# Reading a Nanobody Interface on an Archaeal Retroviral Aspartyl Protease

Target, a retroviral aspartyl protease from Archaea: MELHEKVKFNGFEIDCEVDTGTNYTVFKRDIFKKAGVKPVKKIKAIFADGREKEVNAYVEQIEIRGCKLPPVILVEGEQNLLGHNVLQQLGAVIDEKKGKIIYRVCPSEIPKI

Starting nanobody, numbered sequentially along its chain like the target: EVQLVESGGGLVQAGGSLGLSCSASGLTSSILAMGWYRQAPGKQREFVARISYYGNTKYADTVKGRFTISRDNAKNTVYLQMNSLKPEDTAVYYCSSLTPGNRLYWGQGTLVTVSS

In silico complex, binder last:
């Protein structure tokens, strides 16, 4: 079963596949270019097929189902994927019977001490 | 493990200027961005400014044009130059750093008081 989530980023709405197998949330490079945002650093990412690649990383805010998250790490890739780093912050749980993803937490937009 | 130490806070009159600095130590090679937040008495902590490893900056609307963030990568230090200070800028200023895994580290804070 393939789960999808709509992610709001910088005025864009992006349809992402939910991927518990990747550590970072991934957007296609064109999205970052259209948003006019600049990378913060290159980092090594490991994708679902086992490939290791140095990719541009971004630190940006996103919104999911009305929940504005604190700044998260996003990386460039060939697919739009909602990865472990965001799913963990949202306390995500997959309801396989209903074919749905449930978010148990909306973290503060401002990180707590 | 990243440790952050702020310095430069103090008392300044309205219209004046003050510079803050924040030195990072520990696993500093993993730092993606550093920045500043502030918390006024009785208020929630708010974002002030952030600078990426490559030097890209972002500012809160309330400080744009008055505050400048910069960094010295060789010293793992960020600076916040605050000009045209107002009494509403009075707050404890906290340095922050972001590392992979979305781990955010904080300094202990430095008090800035702007008198009218």
């Amino acid at each position: 079963m393939e789960l999808h989530e709509k992610v709001k980023f910088n005025g864009f709405e992006i349809d992402c596949e939910v991927d518990t197998g990747t550590n970072y949330t991934v957007f296609k490079r064109d999205i970052f270019k259209k948003a006019g945002v600049k990378p913060v650093k290159k980092i090594k990412a490991i994708f679902a097929d086992g490939r290791e690649k140095e990719v541009n990383a971004y630190v940006e805010q996103i919104e999911i189902r009305g929940c504005k998250l604190p700044p998260v790490i996003l990386v460039e890739g060939e697919q739009n994927l909602l990865g472990h780093n965001v799913l963990q912050q949202l306390g995500a749980v997959i309801d396989e019977k209903k074919g749905k993803i449930i978010y148990r937490v909306c973290p503060s937009e401002i990180p707590k001490i | 493990e990243v440790q952050l130490v702020e310095s430069g806070g103090g008392l300044v009159q309205a219209g004046g200027s003050l510079g803050l600095s924040c030195s990072a130590s520990g696993l500093t090679s993993s730092i993606l961005a550093m920045g500043w937040y502030r918390q006024a008495p009785g208020k929630q902590r708010e974002f002030v400014a952030r600078i990426s490893y490559y030097g890209n900056t972002k500012y809160a609307d309330t400080v744009k044009g008055r505050f400048t963030i910069s960094r010295d990568n060789a010293k793992n230090t960020v600076y916040l130059q605050m000009n045209s200070l107002k009494p509403e800028d009075t707050a404890v200023y906290y340095c922050s750093s972001l590392t992979p895994g979305n781990r955010l580290y904080w300094g202990q804070g430095t008090l800035v008081t702007v008198s009218s």

The structures and the effects on binding described here all come from computation; they are a model's reasonable guesses, and none has been measured.

## CDR1 and CDR2 beside K41

In trial 1, incorporating S30Y, Y53M and P100M is predicted to reduce affinity. In the starting binder, S30 of CDR1 only grazes the target's K41, Y53 of CDR2 packs against K41, and P100 of CDR3 lies lightly against Y24 and I73. The model cannot place the variant reliably, so its new contacts are unknown. One plausible factor is that methionine removes the aromatic ring beside K41, but the three mutations are not separated. The starting design remains the current lead.

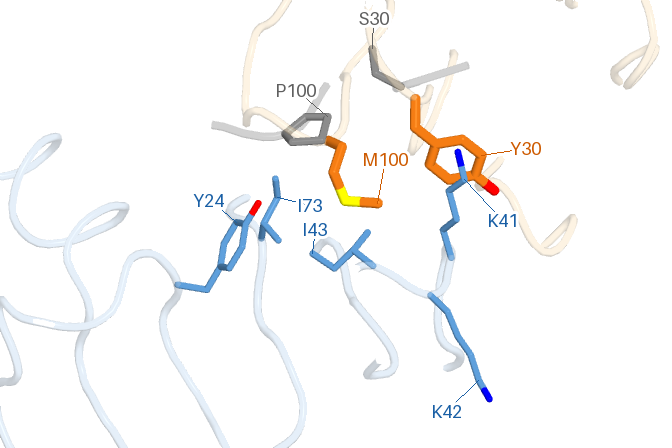
S30Y and P100M near target residues Y24, K41 and I73, with the old side chains in gray, the new ones in orange and the target in blue; the variant is laid onto the earlier design's pose. Each close-up shows one of several predicted models, with close polar atoms joined by dashes; a bond that most other predictions lack is treated as absent in the text.

In trial 2, introducing Y53W, Y54I and K58I into the binder is predicted to raise its affinity for the target by a large margin. All three positions are in CDR2. W53 packs on V40 as well as K41. I54 gives up Y54's packing on P39, V40 and K41 and its hydrogen bond to the backbone of K42, and rests on K38 instead. I58 loses K58's salt bridge with E60 but packs on E60, Q61 and P71. In CDR1, the backbone of I31 gains a hydrogen bond to K41, and L32 reaches V40 and V59. S52 loses its packing on V40, and N56 its contacts with K38 and P39. The added nonpolar contact probably outweighs the polar contacts lost. All three mutations are carried forward in the new current lead.

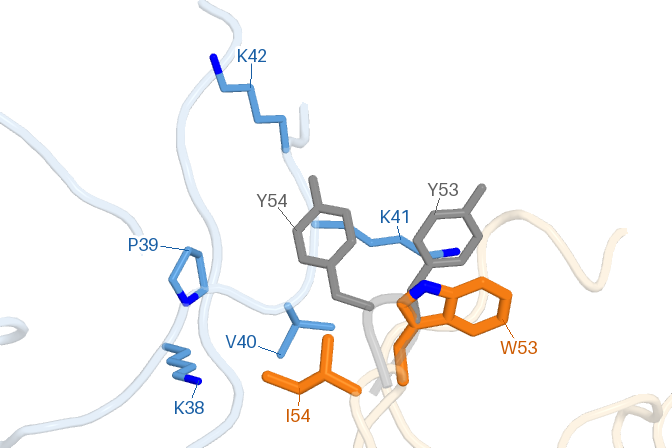
Y53W and Y54I in CDR2, beside target residues K38, P39, V40, K41 and K42.

In trial 3, the S29G, T99E variant's engagement with the target likely intensifies, by a plain margin. S29, in CDR1, makes a backbone hydrogen bond to K41; in the model, G29 merely brushes that residue. T99, in CDR3, touches I73 only lightly, and E99 does the same. Nearby, N102 loses its hydrogen bond to N85. These contacts do not explain the predicted gain, and nothing shows which mutation is responsible. Both join the current lead.

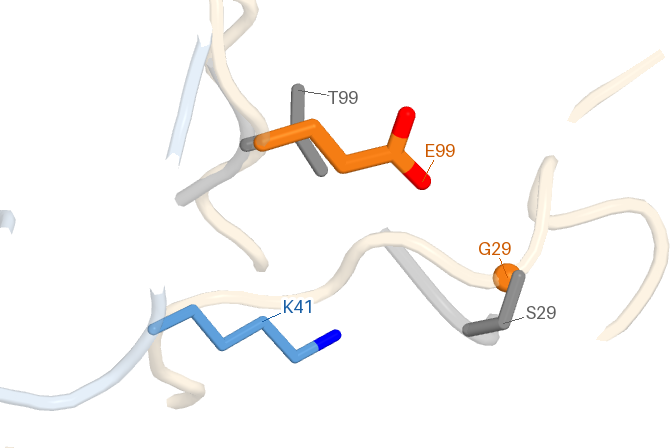
S29G and T99E, with target residue K41.

## Residue 32 and its neighbours

In trial 4, introduced into the binder, L32F and P100I give an affinity that is predicted to be badly compromised. L32 sits in CDR1 among the target's V40, K41, V59 and I73, while P100 in CDR3 packs on I43. No trustworthy placement emerges for the variant. Both mutations exchange one nonpolar side chain for another, so simple chemistry offers no clear reason. The current lead is unchanged.

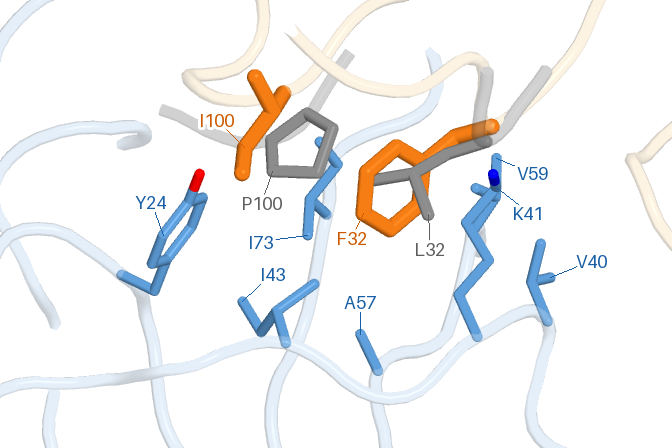
L32F and P100I, near target residues V40, I43, V59 and I73.

In trial 5, L32Y, W53E and G101A are predicted to leave the binder a much weaker binder. L32 has the nonpolar surroundings just described, W53 packs on K41, and G101 in CDR3 makes a backbone hydrogen bond to Y24. The variant's pose is too uncertain to show what replaces these contacts. E53 could in principle attract the positive K41, but it gives up tryptophan's broad aromatic surface, which may cost more. The current lead stays in place.

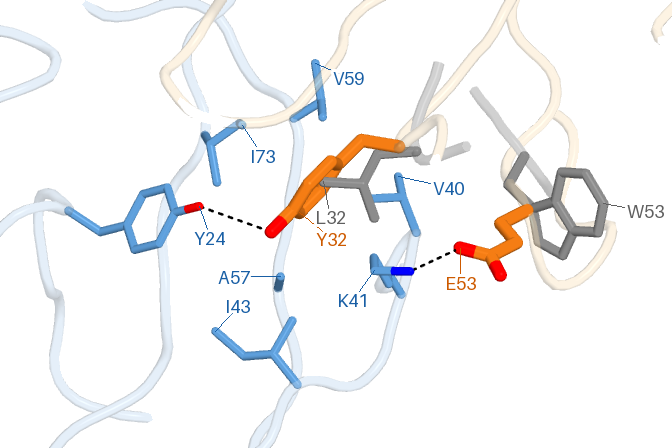
L32Y and W53E, near target residues V40, K41, V59 and I73.

In trial 6, incorporating S30D, L32V and S52I is predicted to reduce affinity greatly. S30 and S52 have little to lose, since they only skim K41 and V40 respectively. L32 is the well-packed member of the trio. The modelled complex is again unreliable, so the reason must stay tentative: valine is smaller than leucine and probably covers less of the nonpolar surface around it. None of the three mutations is kept.

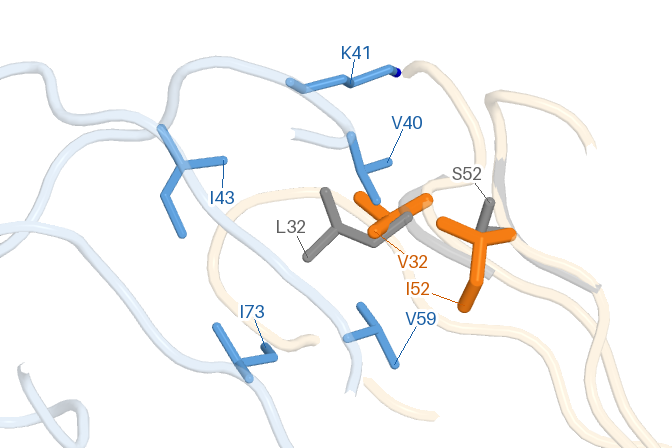
L32V and S52I near target residues V40, K41, V59 and I73, with the variant laid onto the earlier design's pose.

In trial 7, introducing A33M, I58M and P100Y into the binder is predicted to lower its affinity for the target sharply. A33 in CDR1 packs on V59, I58 in CDR2 on E60 and Q61, and P100 on I43. The model settles on no dependable arrangement for the variant. Methionine is much larger than alanine, so crowding near V59 is one possible cause, though the other two mutations could matter as much. The current lead holds.

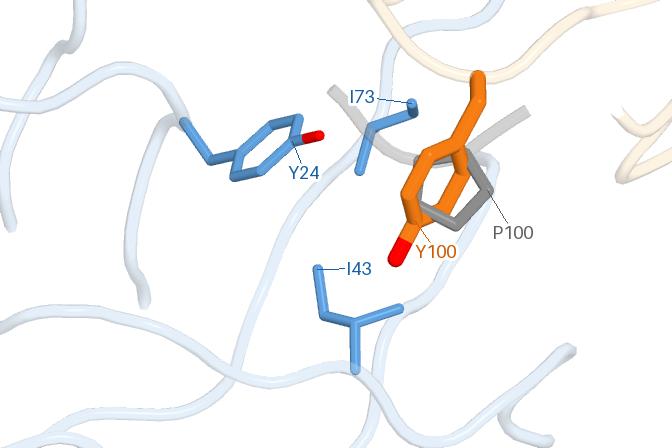
P100Y in CDR3, with target residues Y24, I43 and I73.

## CDR2 and the tip of CDR3

In trial 8, the I54Y, I58Y, N102D variant's predicted engagement with the target likely fades, and by a large margin. Locally, the new side chains look busy. Y54 packs on P39 as well as V40. Y58 hydrogen-bonds to E60 and to the backbone of V59, and packs on E60, Q61 and P71. D102, in CDR3, exchanges N102's packing on Y24 for I73, keeps N85, and adds a hydrogen bond to it. Elsewhere, I31 loses its backbone hydrogen bond to K41, and both L32 and A33 lose their packing on V59. Those losses in CDR1 may outweigh the local gains. The current lead is retained.

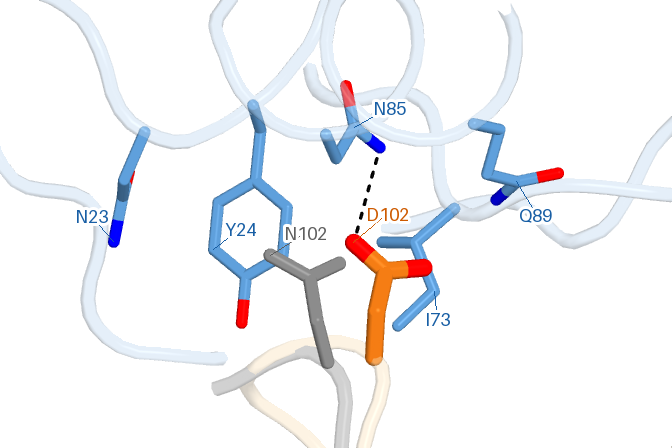
N102D in CDR3, with target residues N23, Y24, I73 and N85.

In trial 9, introduced into the binder, S30R, Y59K and N102D give an affinity that is predicted to be severely compromised. S30 and Y59 start with only faint contacts, to K41 and Q61, whereas N102 packs on Y24 and N85. In the model the whole binder shifts, and none of the three new side chains holds a steady contact. L32 also loses V59, and P100 loses I43. N102D appears in this trial and the last, but neither isolates it. The current lead is not replaced.

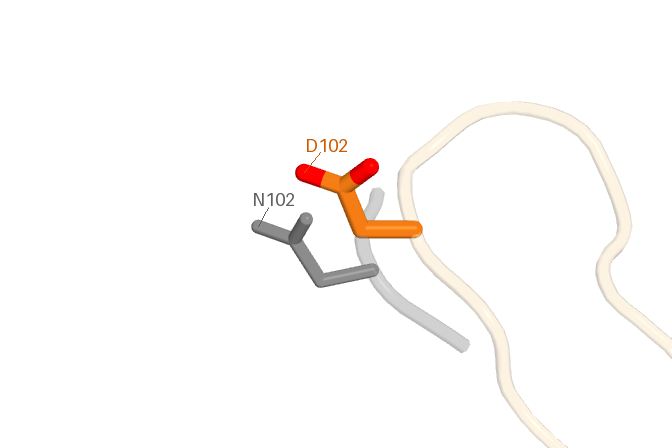
N102D, with the old binder laid onto the new pose; no target residue is close enough to be drawn.

In trial 10, W53Y and P100I are predicted to leave the binder a far weaker binder. Y53 loses the packing on K41 and only skims V40, while I100 keeps P100's contact with I43. The backbone hydrogen bond from I31 to K41 also disappears. Tyrosine has a smaller aromatic surface than tryptophan, which may weaken the hold on K41. Still, the two mutations are tested together, so P100I cannot be cleared. The current lead remains.

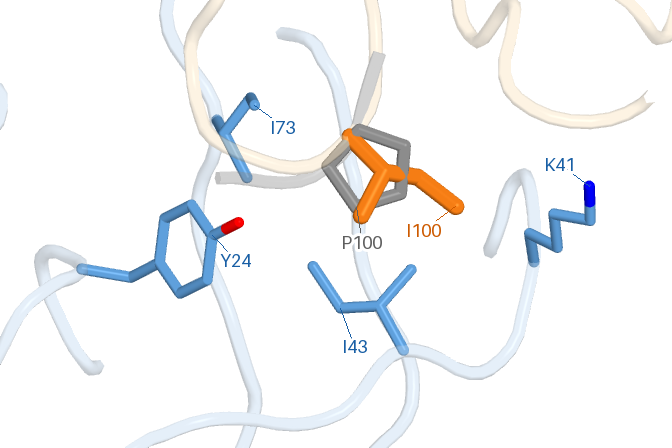
P100I in CDR3, with target residues Y24, I43 and I73.

## Residues 31, 32 and 50

In trial 11, incorporating I31P, L32R and R50L is predicted to reduce affinity by a wide margin. I31 offers its backbone to K41, and L32 packs among V40, K41, V59 and I73. R50, in CDR2, hydrogen-bonds to the backbone of V59 and packs on V59 and P71. The variant's own contacts cannot be read with any confidence. R32 would bring a positive charge into largely nonpolar surroundings, close to the positive K41, which is a likely handicap. The current lead is kept as it was.

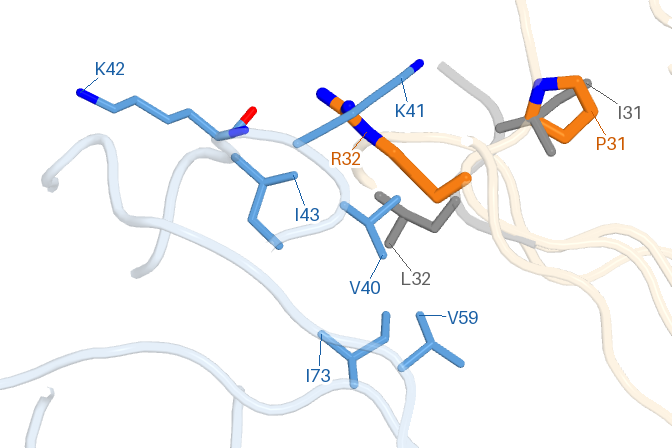
I31P and L32R near target residues V40, K41, V59 and I73, with the variant laid onto the earlier design's pose.

In trial 12, introducing L32F, R50N and E99T into the binder is predicted to raise its affinity for the target, by a plain margin. F32 keeps all of L32's contacts and adds I43 and A57. N50 gives up R50's contacts with V59 but still packs on P71. T99, the starting residue restored, grazes I73 just as E99 did. Elsewhere in CDR3, L98 gains V72, and N102 gains packing on I73 and a hydrogen bond to its backbone, while P100 loses I43. The larger aromatic ring at 32 probably helps by covering more nonpolar surface. L32F fared badly alongside P100I in trial 4, however, so its effect may depend on its companions. All three mutations enter the new current lead.

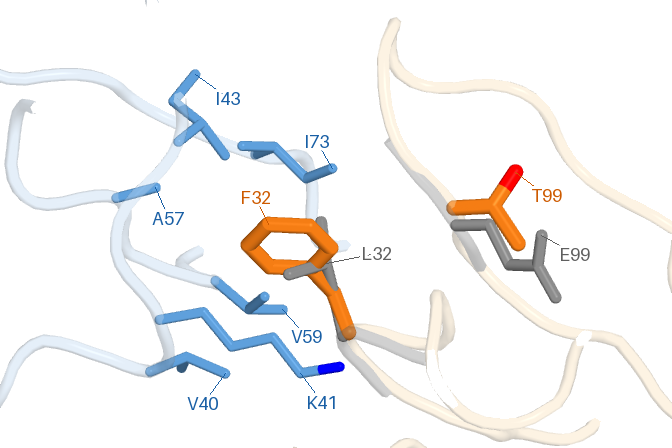
L32F and E99T, with target residues V40, I43, A57, V59 and I73.

## CDR3 against V59, V72 and I73

In trial 13, the W53Y, L98V, N102K variant's engagement with the target likely fades, with a large predicted loss. Y53 still packs on K41. L98 packs on V59, V72 and I73, but V98 keeps only I73. K102 leaves V72, I73 and N85, along with the hydrogen bond to I73's backbone, and packs on H84 instead. The framework residue D61 also loses its salt bridge with K68. Valine's smaller side chain may explain the thinner contact at 98, although the total loss belongs to the combination. The current lead stands.

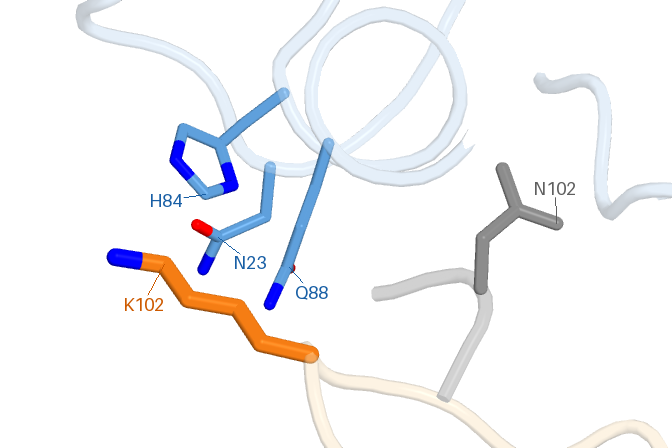
N102K, with target residues H84 and Q88 and the old binder laid onto the new pose.

In trial 14, introduced into the binder, S52G, L98H and G101W give an affinity that is predicted to be heavily compromised. S52 only brushes V40 and V59. L98 fills a nonpolar site, and G101 makes a backbone hydrogen bond to Y24. The computed pose is not firm enough to interpret. Histidine is more polar than leucine and probably suits V59, V72 and I73 less well; the bulky W101 may also contribute. No mutation is adopted.

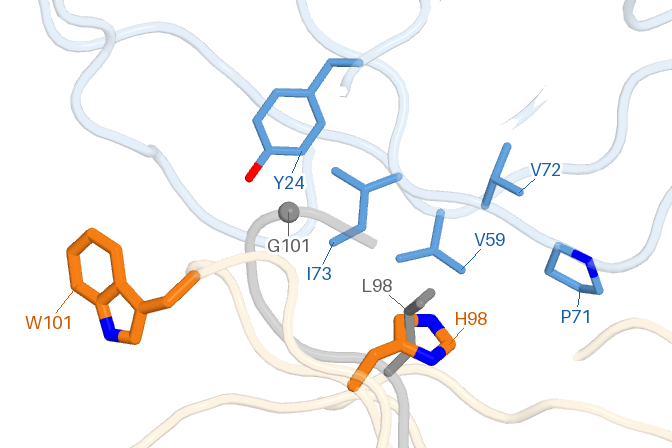
L98H and G101W near target residues Y24, V59, V72 and I73, with the variant laid onto the earlier design's pose.

In trial 15, F32L, W53Y and P100F are predicted to leave the binder a weaker binder, by a plain margin. L32 keeps V40, K41 and I73 but loses I43, A57 and V59. Y53 still packs on K41. F100 goes from P100's light touch on Y24 and I73 to firm packing on I43. That new contact does not rescue the variant, perhaps because leucine covers less nonpolar surface than phenylalanine at 32. The current lead carries on.

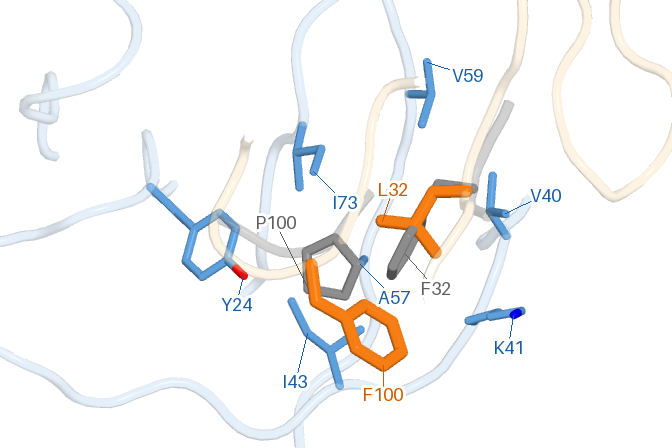
F32L and P100F, with target residues V40, I43, A57, V59 and I73.

## CDR2 and CDR3 together

In trial 16, incorporating N50A, W53D and G101R is predicted to reduce affinity substantially. D53 replaces packing on K41 with a salt bridge to it. A50 loses N50's contact with P71, and R101 loses the backbone hydrogen bond to Y24. G29 and I31 lose their backbone hydrogen bonds to K41, and F32 loses I43. Small gains appear: F47 packs on Q61, S52 on V40, and N56 hydrogen-bonds to the backbone of P39. The new charge pair apparently does not repay the wider losses. The current lead is untouched.

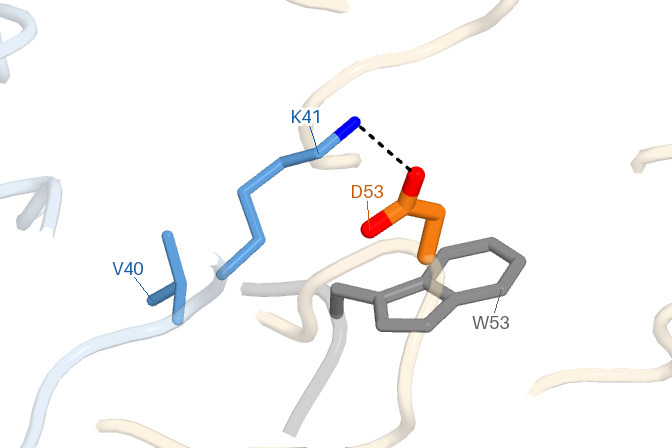
W53D in CDR2, with target residues V40 and K41.

In trial 17, introducing G29D, S52A and N102V into the binder is predicted to lower its affinity for the target considerably. D29 preserves the backbone hydrogen bond to K41, and A52 touches V40 and V59 as faintly as S52 did. The visible change is at 102: V102 packs on H84, N85 and Q88, losing V72, I73 and the hydrogen bond to I73's backbone. Valine's nonpolar side chain cannot form that bond, which makes N102V the likeliest culprit, though not a proven one. The current lead survives.

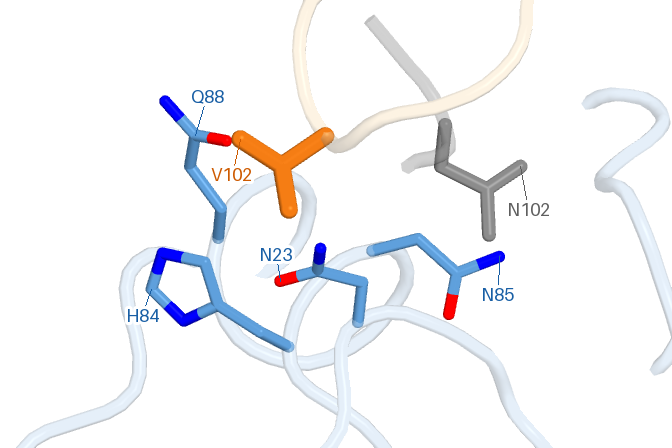
N102V, with target residues H84, N85 and Q88 and the old binder laid onto the new pose.

In trial 18, the I58L, L98K variant's engagement with the target likely fades, again with a large predicted loss. I58 packs on Q61 and P71, and L98 on V59, V72 and I73. The variant has no pose worth reading in detail. Lysine would place a charge among three nonpolar residues, a probable disadvantage, while the similar size and polarity of leucine and isoleucine make I58L harder to judge. Neither mutation is carried forward.

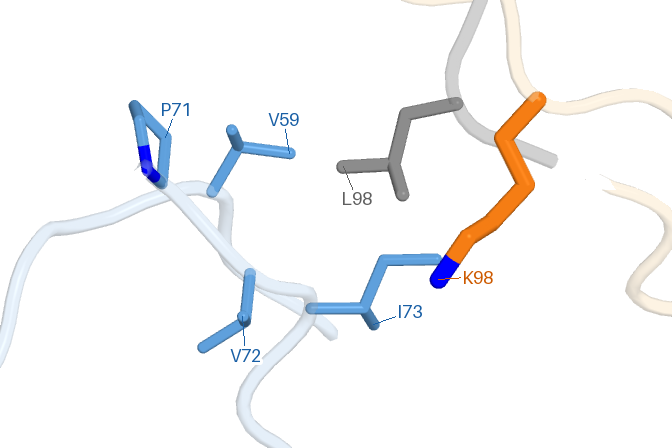
L98K near target residues V59, V72 and I73, with the variant laid onto the earlier design's pose.

## The complete interface

The overall best is the lead set in trial 12, predicted to bind far better than the starting design. It differs from the start by S29G, L32F, R50N, Y53W, Y54I and K58I.

Final nanobody: EVQLVESGGGLVQAGGSLGLSCSASGLTGSIFAMGWYRQAPGKQREFVANISWIGNTIYADTVKGRFTISRDNAKNTVYLQMNSLKPEDTAVYYCSSLTPGNRLYWGQGTLVTVSS

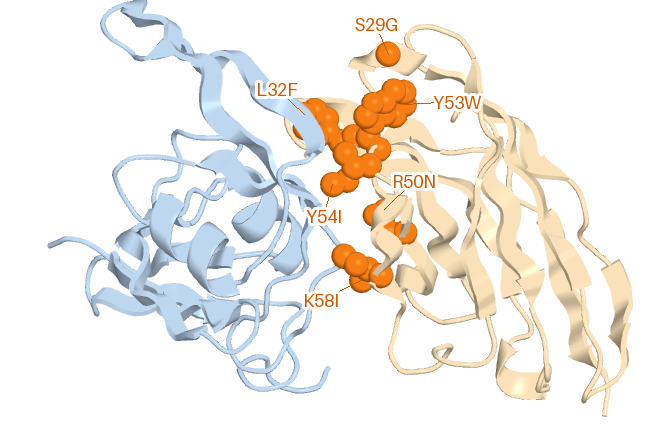
The whole final complex, with the target in pale blue, the binder in pale orange and the side chains that differ from the start as orange spheres.

## What this target wants from a binder

The predictions favor a nonpolar core on the target's V40, I43, A57, V59, V72 and I73. Position 32 fills much of it, and there phenylalanine does best in the final setting; tyrosine, valine, arginine and a return to leucine all appear in weaker variants. Position 98 favors leucine over valine, histidine or lysine.

Beside K41, position 53 favors tryptophan. Tyrosine, methionine and the acidic residues all accompany losses, so a charge pair with K41 looks like a poor substitute for a broad aromatic surface. Position 58 favors isoleucine against Q61 and P71, and position 54 carries isoleucine near K38 and V40.

In CDR3, the predictions favor keeping N102, whose side chain bonds to I73's backbone, and G101, whose backbone bonds to Y24. Every replacement of P100 also falls within a losing combination, even where contact with I43 persists.

The things to avoid are charge or added polarity in the nonpolar core, and new contacts bought by disturbing CDR1. These lessons keep their doubt: no mutation was tested alone, and the benefits of S29G and R50N remain unexplained.